Side-chain swaps in a minibinder against an Arthrobacter DUF7793 protein

The target was a DUF7793 domain-containing protein from Arthrobacter, or possibly one domain of it. Its site combined largely hydrophobic helical surfaces with glycine-rich, acidic loops.

Target sequence: MSDQFTAHRTDHVLYLHWARGAEITLPLAVEAARILEGLAGGEILPLIVVMGGIDGVAIRARMGMNAYRGFARVALVGDGPVDEVLAGFAHASATSTHYFTSESQALAWIRDSGDDSEESAA

Starting 64-residue binder: MDAFVALLEAFESGEISAEEALRILREMRPYYRRKFAGSSPEDLRRLDRFADDLEDYVREVAAQ

A model of the two together, with the target as the first chain:
């Protein structure tokens, strides 16, 4: 039972909240994905990942996250430019992924659903 | 920030060797330290750790 993250589902949006200071290892990332899959119930849903203040992301965890395709899109929420660098490390998957500094902006992007400007912009 | 992702992709695809990837990572350190110089000491440590972990990953893959 991990104290490094919580996960829940609200209004057909999945949420993953990493604790501040968390070190995202491959085993933790796999456990989080398994829980999110259970919450999704077979649907392909958007995901909001709150990752502000994490200590780091293990490189092997990056490999797993980039290969995973179970989400409709992913919004990463952090506190500032260093968190954006760490979030960008997880970016490179085929899944539409965008970085925000607030959960409300992330949710607005998720609900706009037809806004793929990050993918089109290059 | 995308530079780290691009580097890993080039290494993983075989476009660059492990030796070249390690050289580029060493060259990137002064760049990101200058770019994030206004950041807290904690944030700078997180970036250094991230770069160290990337170098270790490249060495591990090359050794296999």
């Amino acid at each position: 039972m991990s104290d490094q993250f919580t996960a829940h589902r609200t209004d057909h949006v999945l949420y993953l909240h990493w604790a501040r200071g968390a070190e995202i290892t491959l085993p933790l990332a796999v456990e989080a994905a398994r829980i999110l899959e259970g919450l999704a119930g077979g649907e392909i849903l958007p995901l909001i990942v709150v990752m502000g203040g994490i200590d780091g992301v293990a490189i092997r965890a990056r490999m797993g996250m980039n290969a995973y395709r179970g989400f409709a899109r992913v919004a990463l929420v952090g506190d500032g430019p260093v968190d954006e660098v760490l979030a960008g490390f997880a970016h490179a998957s085929a899944t539409s992924t965008h970085y925000f500094t607030s959960e409300s902006q992330a949710l607005a992007w998720i609900r706009d659903s037809g806004d793929d400007s990050e993918e089109s912009a290059a | 920030m995308d530079a780290f992702v691009a580097l890993l992709e080039a290494f993983e695809s075989g476009e660059i060797s492990a030796e070249e990837a390690l050289r580029i990572l060493r060259e990137m350190r002064p760049y990101y330290r200058r770019k994030f110089a206004g950041s807290s000491p904690e944030d700078l440590r997180r970036l250094d750790r991230f770069a160290d972990d990337l170098e270790d990953y490249v060495r591990e893959v090359a050794a296999q």

All structures and binding effects described here were computed, not measured.

Initially, binder Phe4, Val5 and Leu8 in helix 1, Phe36 in helix 2, and Leu47 and Phe50 in helix 3 covered the target's Pro81 to Phe89 stretch. Binder Leu54 and Tyr57 met target Ile59.

Grafting Met1Ile and Glu12Trp onto the starting design loosened its predicted grip. Binder Met1 had no stable contact, whereas Glu12 had a salt bridge to target Arg62. Removing that charge may have hurt, but the variant could not be placed reliably.

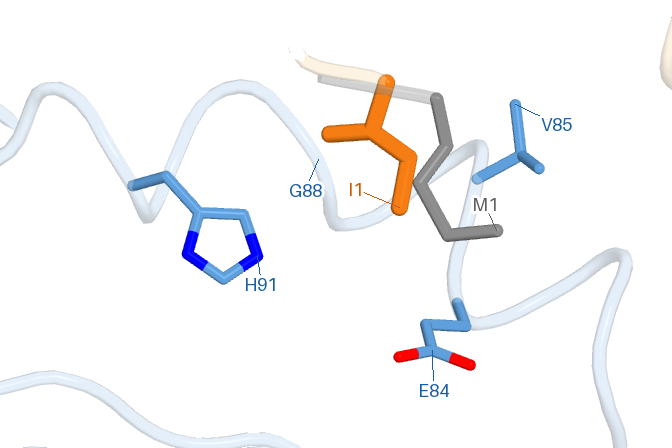
Met1Ile near target Glu84, Val85, Gly88 and His91, with the old side chain gray, the new one orange and target residues blue. Only one of the repeated predictions is pictured each time, with dashes for its possible hydrogen bonds; the description keeps to bonds found in a majority of the models.

For the Phe36Leu variant, the result was a gain in predicted binding over the starting design, and the swap was kept. Phenylalanine had rested on target Pro81 and Val85; leucine retained only Pro81, while binder Phe50 gained target Ile59. The smaller hydrophobic side chain may have let the binder settle better.

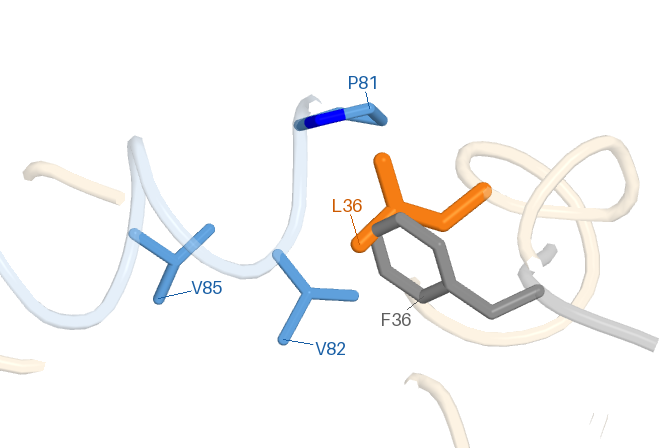
Phe36Leu beside target Pro81, Val82 and Val85.

Computationally, the binder carrying Val5Ala, Ile24Arg and Glu42Arg bound far less favorably than the best design so far. Valine had contacted target Arg62 and Phe89, but alanine only grazed Phe89. Binder position 24 stayed off the interface, and the previously unengaged position 42 bonded to target Asp55 and the Gly53 backbone. These mixed changes did not explain so large a loss.

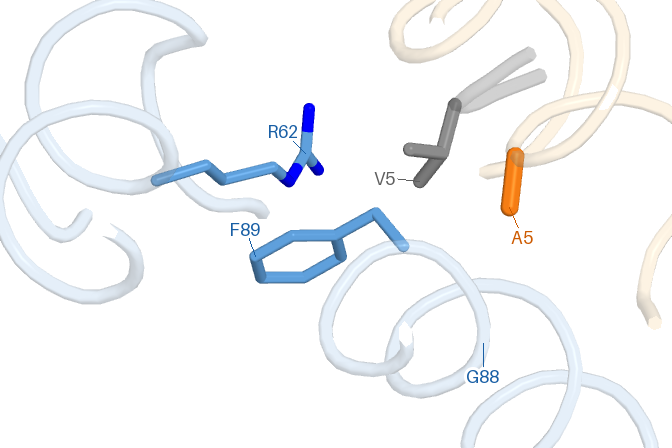
Val5Ala beside target Arg62, Gly88 and Phe89.

Adding Arg49Lys and Ala51Ile to the best design so far greatly improved its predicted grip, and both were retained. Arginine had paired with target Glu23 and Asp55, whereas lysine merely brushed Glu23; binder position 51 made no stable contact in either form. Elsewhere, binder Asp2 gained target Gly88 and the Phe89 backbone, and binder Val5 reached target Ala92. Repacking within the binder may have repositioned helix 1, although neither swap was isolated.

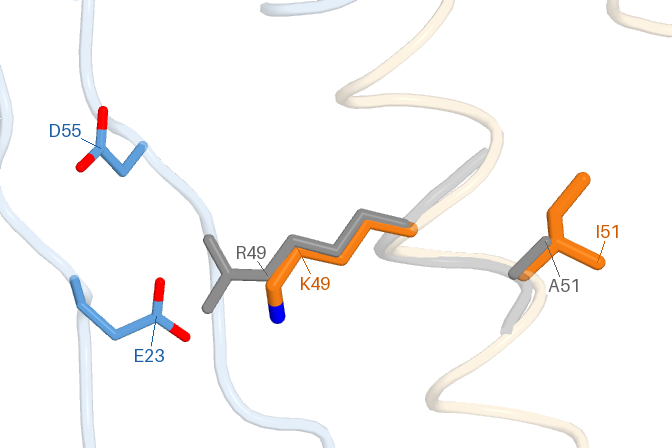
Arg49Lys and Ala51Ile with target Glu23 and Asp55.

The Arg34Ala, Arg46Lys and Tyr57Phe variant showed a gain in modelled binding and became the best design so far. Like the arginine before it, Lys46 bonded to target Asp83 and the Ile54 backbone, but it exchanged contact with Val82 for a hydrogen bond to the Gly52 backbone. Phe57 kept target Ile59 and Arg60 and added Met63, a suitable partner for a nonpolar ring. Binder position 34 remained unengaged. The gain came despite losses that included the salt bridge from binder Glu12 to target Arg62.

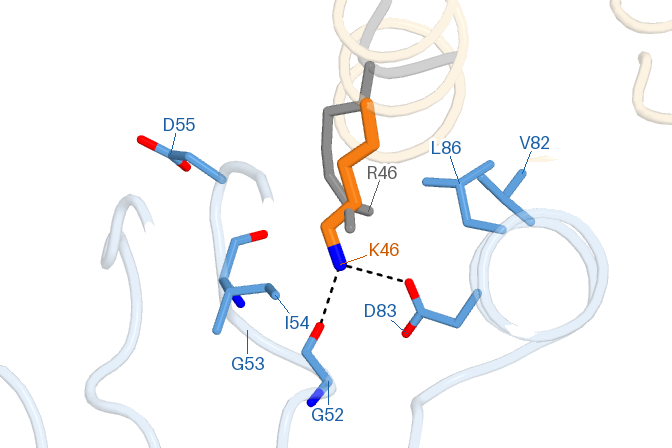
Arg46Lys among target Gly52, Ile54, Val82 and Asp83.

With Lys46Tyr, Leu54Ile and Glu60Asp, the binder was computed to bind far less favorably than the best design so far. No dependable placement emerged. Tyrosine could not reproduce the lysine's salt bridge to target Asp83, a plausible cause, but the other swaps also put contacts with target Ile59 and Arg60 at risk.

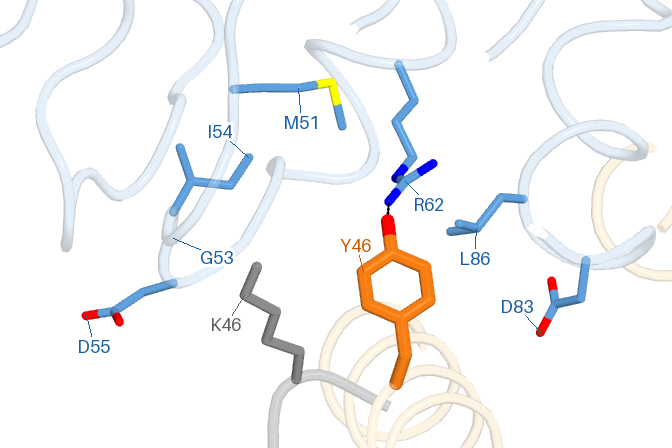
Lys46Tyr near target Ile54, Asp55 and Asp83.

Grafting Val5Pro, Leu8Asn, Phe57Met and Glu60Asp onto the best design so far sharply loosened its predicted grip and left its position uncertain. Binder Val5 and Leu8 had both covered target Phe89, a role probably ill suited to helix-breaking proline and polar asparagine. The other swaps removed the ring over target Ile59 and Met63 and shortened the acid paired with target Arg60.

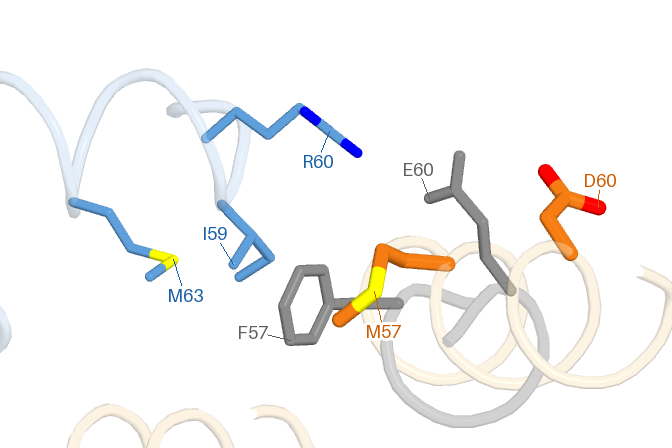
Phe57Met and Glu60Asp beside target Ile59, Arg60 and Met63.

For Tyr32Glu, Leu54Ile and Phe57Val, the result was a large loss in predicted binding relative to the best design so far. Glu32 only skimmed target Val85, where tyrosine had packed. Ile54 still met target Ile59, but Val57 lost Met63 and scarcely reached Ile59 and Arg60. Binder Val5 also moved from target Phe89 and Ala92 to Met63, suggesting that the aromatic rings had helped hold the binder in register.

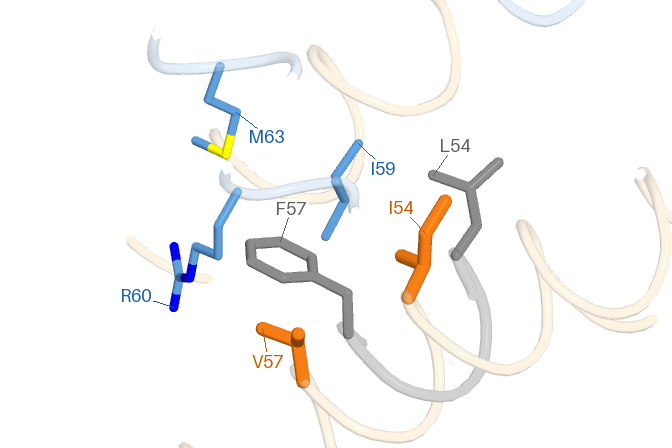
Phe57Val and Leu54Ile beside target Ile59, Arg60 and Met63.

Computationally, the binder carrying Val5Ala, Glu12Leu, Ser39Glu and Glu42Arg bound more favorably than the best design so far, and all four were carried forward. Glu39 lay against target Pro81 and Val82, which serine had only grazed. Arg42 added a salt bridge to target Asp55 and a hydrogen bond to the Gly53 backbone, complementing that acidic loop. Ala5 kept target Phe89 but lost Ala92, and binder position 12 still just brushed target Met63. Val5Ala and Glu42Arg had also appeared in a much poorer design, so their effect probably depended on context.

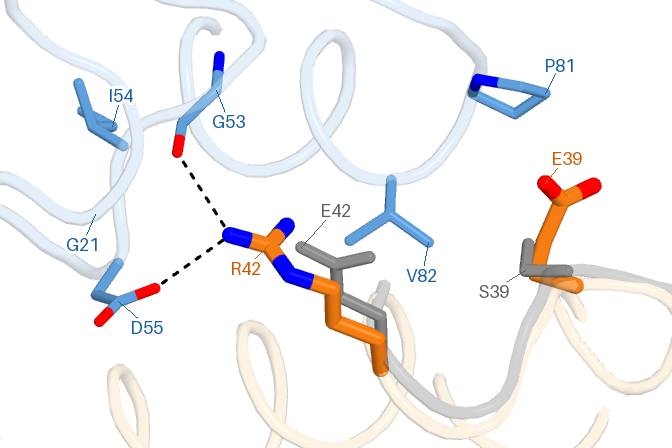
Glu42Arg and Ser39Glu with target Gly53, Asp55, Pro81 and Val82.

Introducing Leu7Ala and Glu15Gln left the predicted grip about unchanged, and the best design so far stood. Neither position engaged the target before or after.

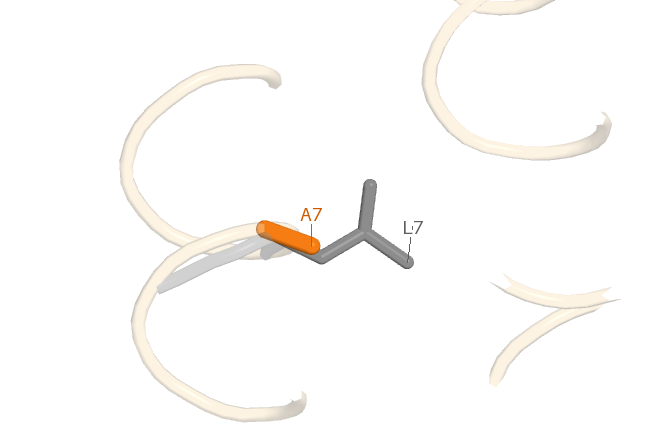
Leu7Ala, with no target residue close enough to draw.

The Ala3Pro, Met28Leu and Glu39Gln variant reached approximate parity with the best design so far in modelled binding and was not adopted. Binder positions 3 and 28 made no stable contacts. Gln39 met target Pro81 and Val82 as glutamate had, suggesting that reach mattered more than charge there.

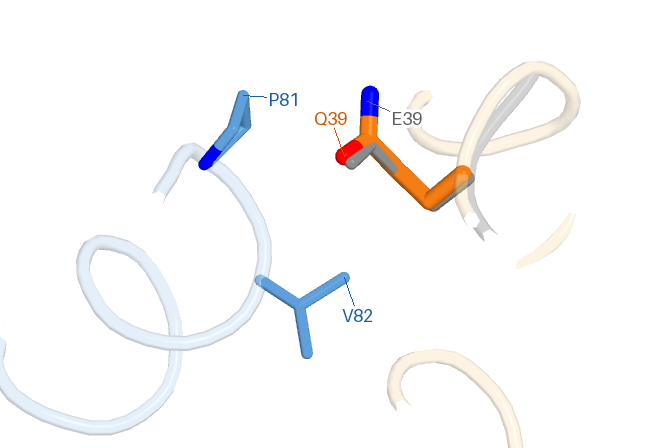
Glu39Gln beside target Pro81 and Val82.

The binder carrying Leu36Lys, Arg42Gln and Glu60Leu was predicted to bind far less favorably than the best design so far. Its placement was unresolved. The swaps put a charge where leucine had covered target Pro81, Val82 and Val85, and removed the charges paired with target Asp55 and Arg60; any of these could have contributed.

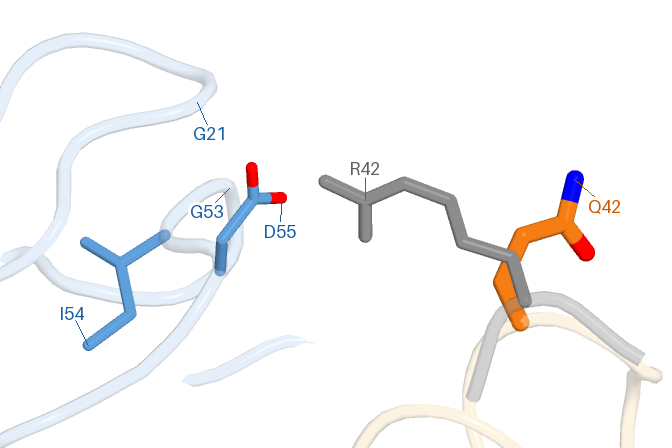
Arg42Gln, laid onto the earlier design's pose, near target Gly53 and Asp55.

Grafting Phe4Ile and Lys49Asn onto the best design so far greatly loosened its predicted grip. Ile4 contacted target Phe89 more fully than phenylalanine had, but binder Asp2 and Leu8 lost target Phe89 and Met63, respectively. Neutral Asn49 gave up the salt bridge that lysine had by then formed with target Glu23. Either the lost charge or altered helix 1 packing could have been responsible.

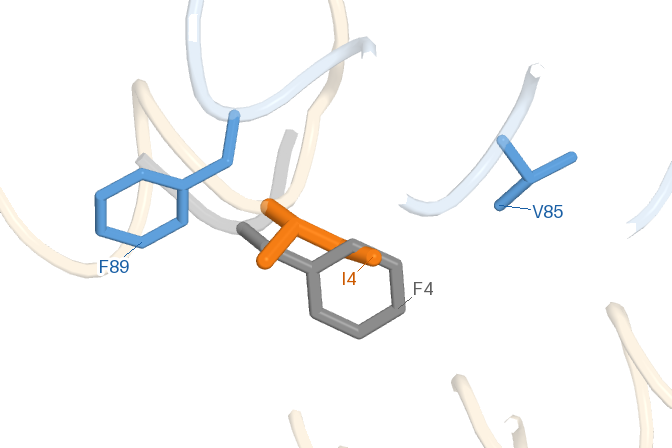
Phe4Ile beside target Val85 and Phe89.

For Phe4Arg and Lys46Ser, predicted binding fell far below that of the best design so far, and no reliable arrangement was found. Serine was uncharged and probably too short to link target Asp83 with the Gly52 and Ile54 backbone. Arginine introduced charge where phenylalanine had lightly touched hydrophobic target Val85 and Phe89.

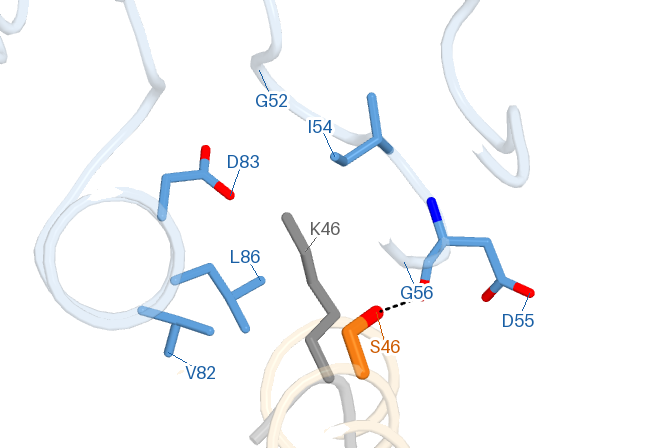
Lys46Ser near target Gly52, Ile54 and Asp83.

Computationally, the Leu25Tyr binder bound comparably to the best design so far and was not kept. Neither side chain engaged the target, and binder Leu8 and Phe50 lost target Met63 and Ile59, respectively, without evident cost.

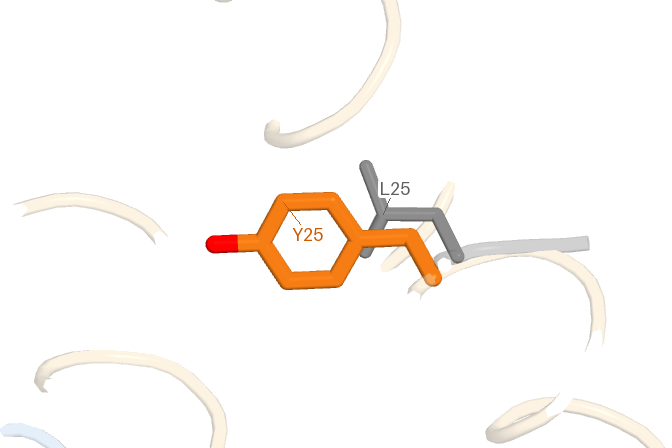
Leu25Tyr, with no target residue within drawing distance.

Placing Glu27Gly on the best design so far left its predicted grip essentially unchanged, and the swap was set aside. The position stayed off the interface, and glycine's tendency to weaken helices brought no apparent penalty.

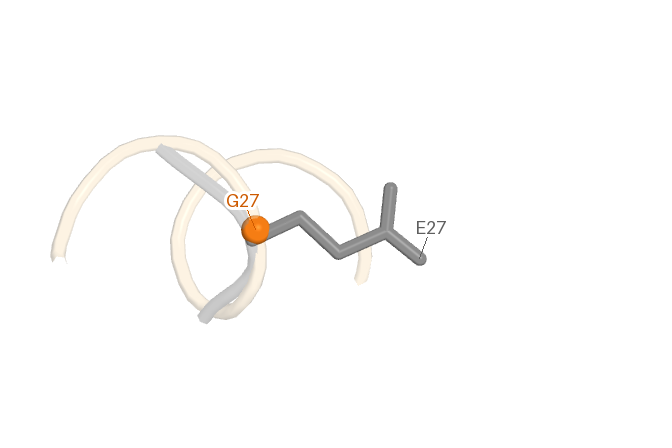
Glu27Gly, with no target residue near enough to show.

For Ile24Arg, the result was near parity in predicted binding, so the best design so far stood. Neither residue held a target contact. Its tolerance here suggested that this swap alone did not explain the earlier loss alongside Val5Ala and Glu42Arg, although the background had changed.

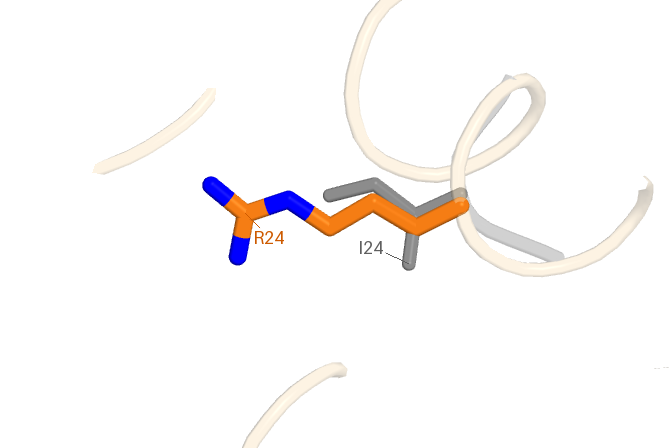
Ile24Arg, with no target residue close enough to appear.

With Phe4Tyr, Asp43Phe, Phe50Gln and Leu54Phe, the binder was computed to bind far less favorably than the best design so far. It could not be positioned with confidence. Binder Phe50 had nestled among target Ile59, Arg62, Leu86 and Phe89, where polar glutamine was probably a poor substitute. Larger side chains at binder positions 43 and 54 may also have crowded target Val82 and Ile59.

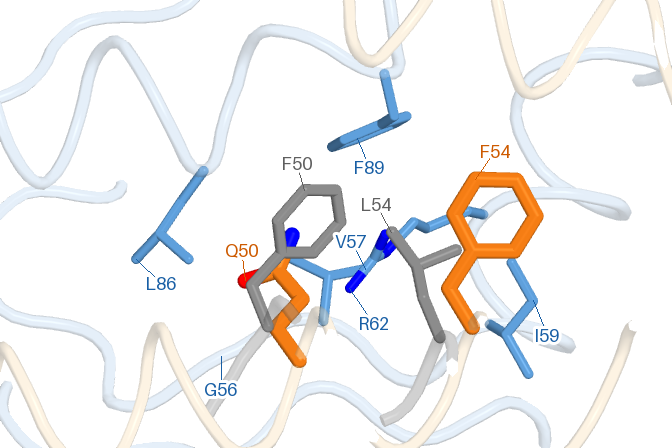
Phe50Gln and Leu54Phe near target Ile59, Arg62, Leu86 and Phe89.

Grafting Asp2Tyr, Leu8Glu, Arg42Glu and Phe50Tyr onto the best design so far severely loosened its predicted grip. Tyr2 lost target Gly88 and Phe89, and Glu8 traded hydrophobic packing for a salt bridge to target Arg62. Glu42 lost target Gly53 and Asp55, consistent with charge repulsion. Tyr50 retained only target Leu86, perhaps because its hydroxyl fitted poorly. The individual effects could not be separated.

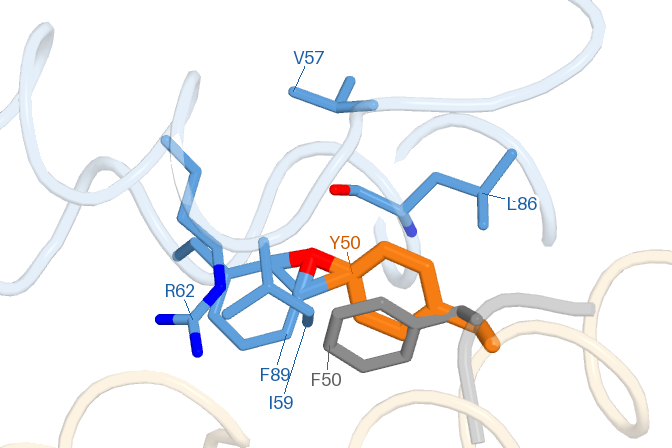
Phe50Tyr near target Ile59, Arg62, Leu86 and Phe89.

The best design overall carried Val5Ala, Glu12Leu, Arg34Ala, Phe36Leu, Ser39Glu, Glu42Arg, Arg46Lys, Arg49Lys, Ala51Ile and Tyr57Phe. It was predicted to bind far better than the start, with a confidently modelled interface.

Final sequence: MDAFAALLEAFLSGEISAEEALRILREMRPYYRAKLAGESPRDLRKLDKFIDDLEDFVREVAAQ

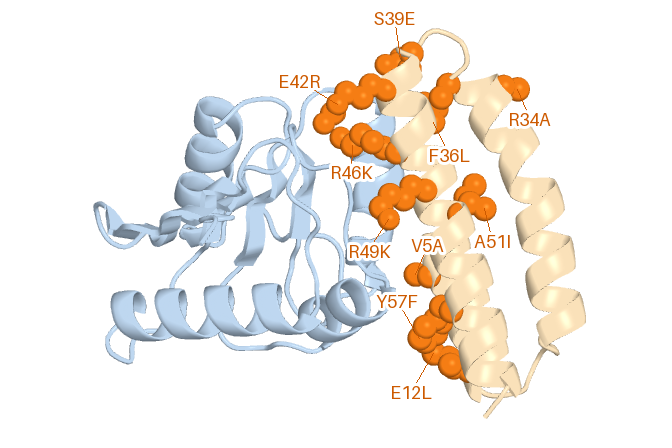
The final complex, with the target pale blue, the binder pale orange and side chains that differ from the start as orange spheres.

The predictions favored a hydrophobic center: binder Phe50 among target Ile59, Arg62, Leu86 and Phe89; binder Leu54 and Phe57 around target Ile59; binder Leu8 on target Phe89; and binder Tyr32 and Leu36 along target Pro81 to Val85. Around it they favored complementary charges, with binder Arg42, Lys46, Lys49 and Glu60 facing target Asp55, Asp83, Glu23 and Arg60, respectively. Binder position 39 accepted either glutamate or glutamine. They disfavored designs that put polar or charged groups in the center, shrank the side chain at position 57, or removed those complementary charges. Only the preference for leucine over phenylalanine at position 36 came from an isolated swap; the others were inferred from combinations.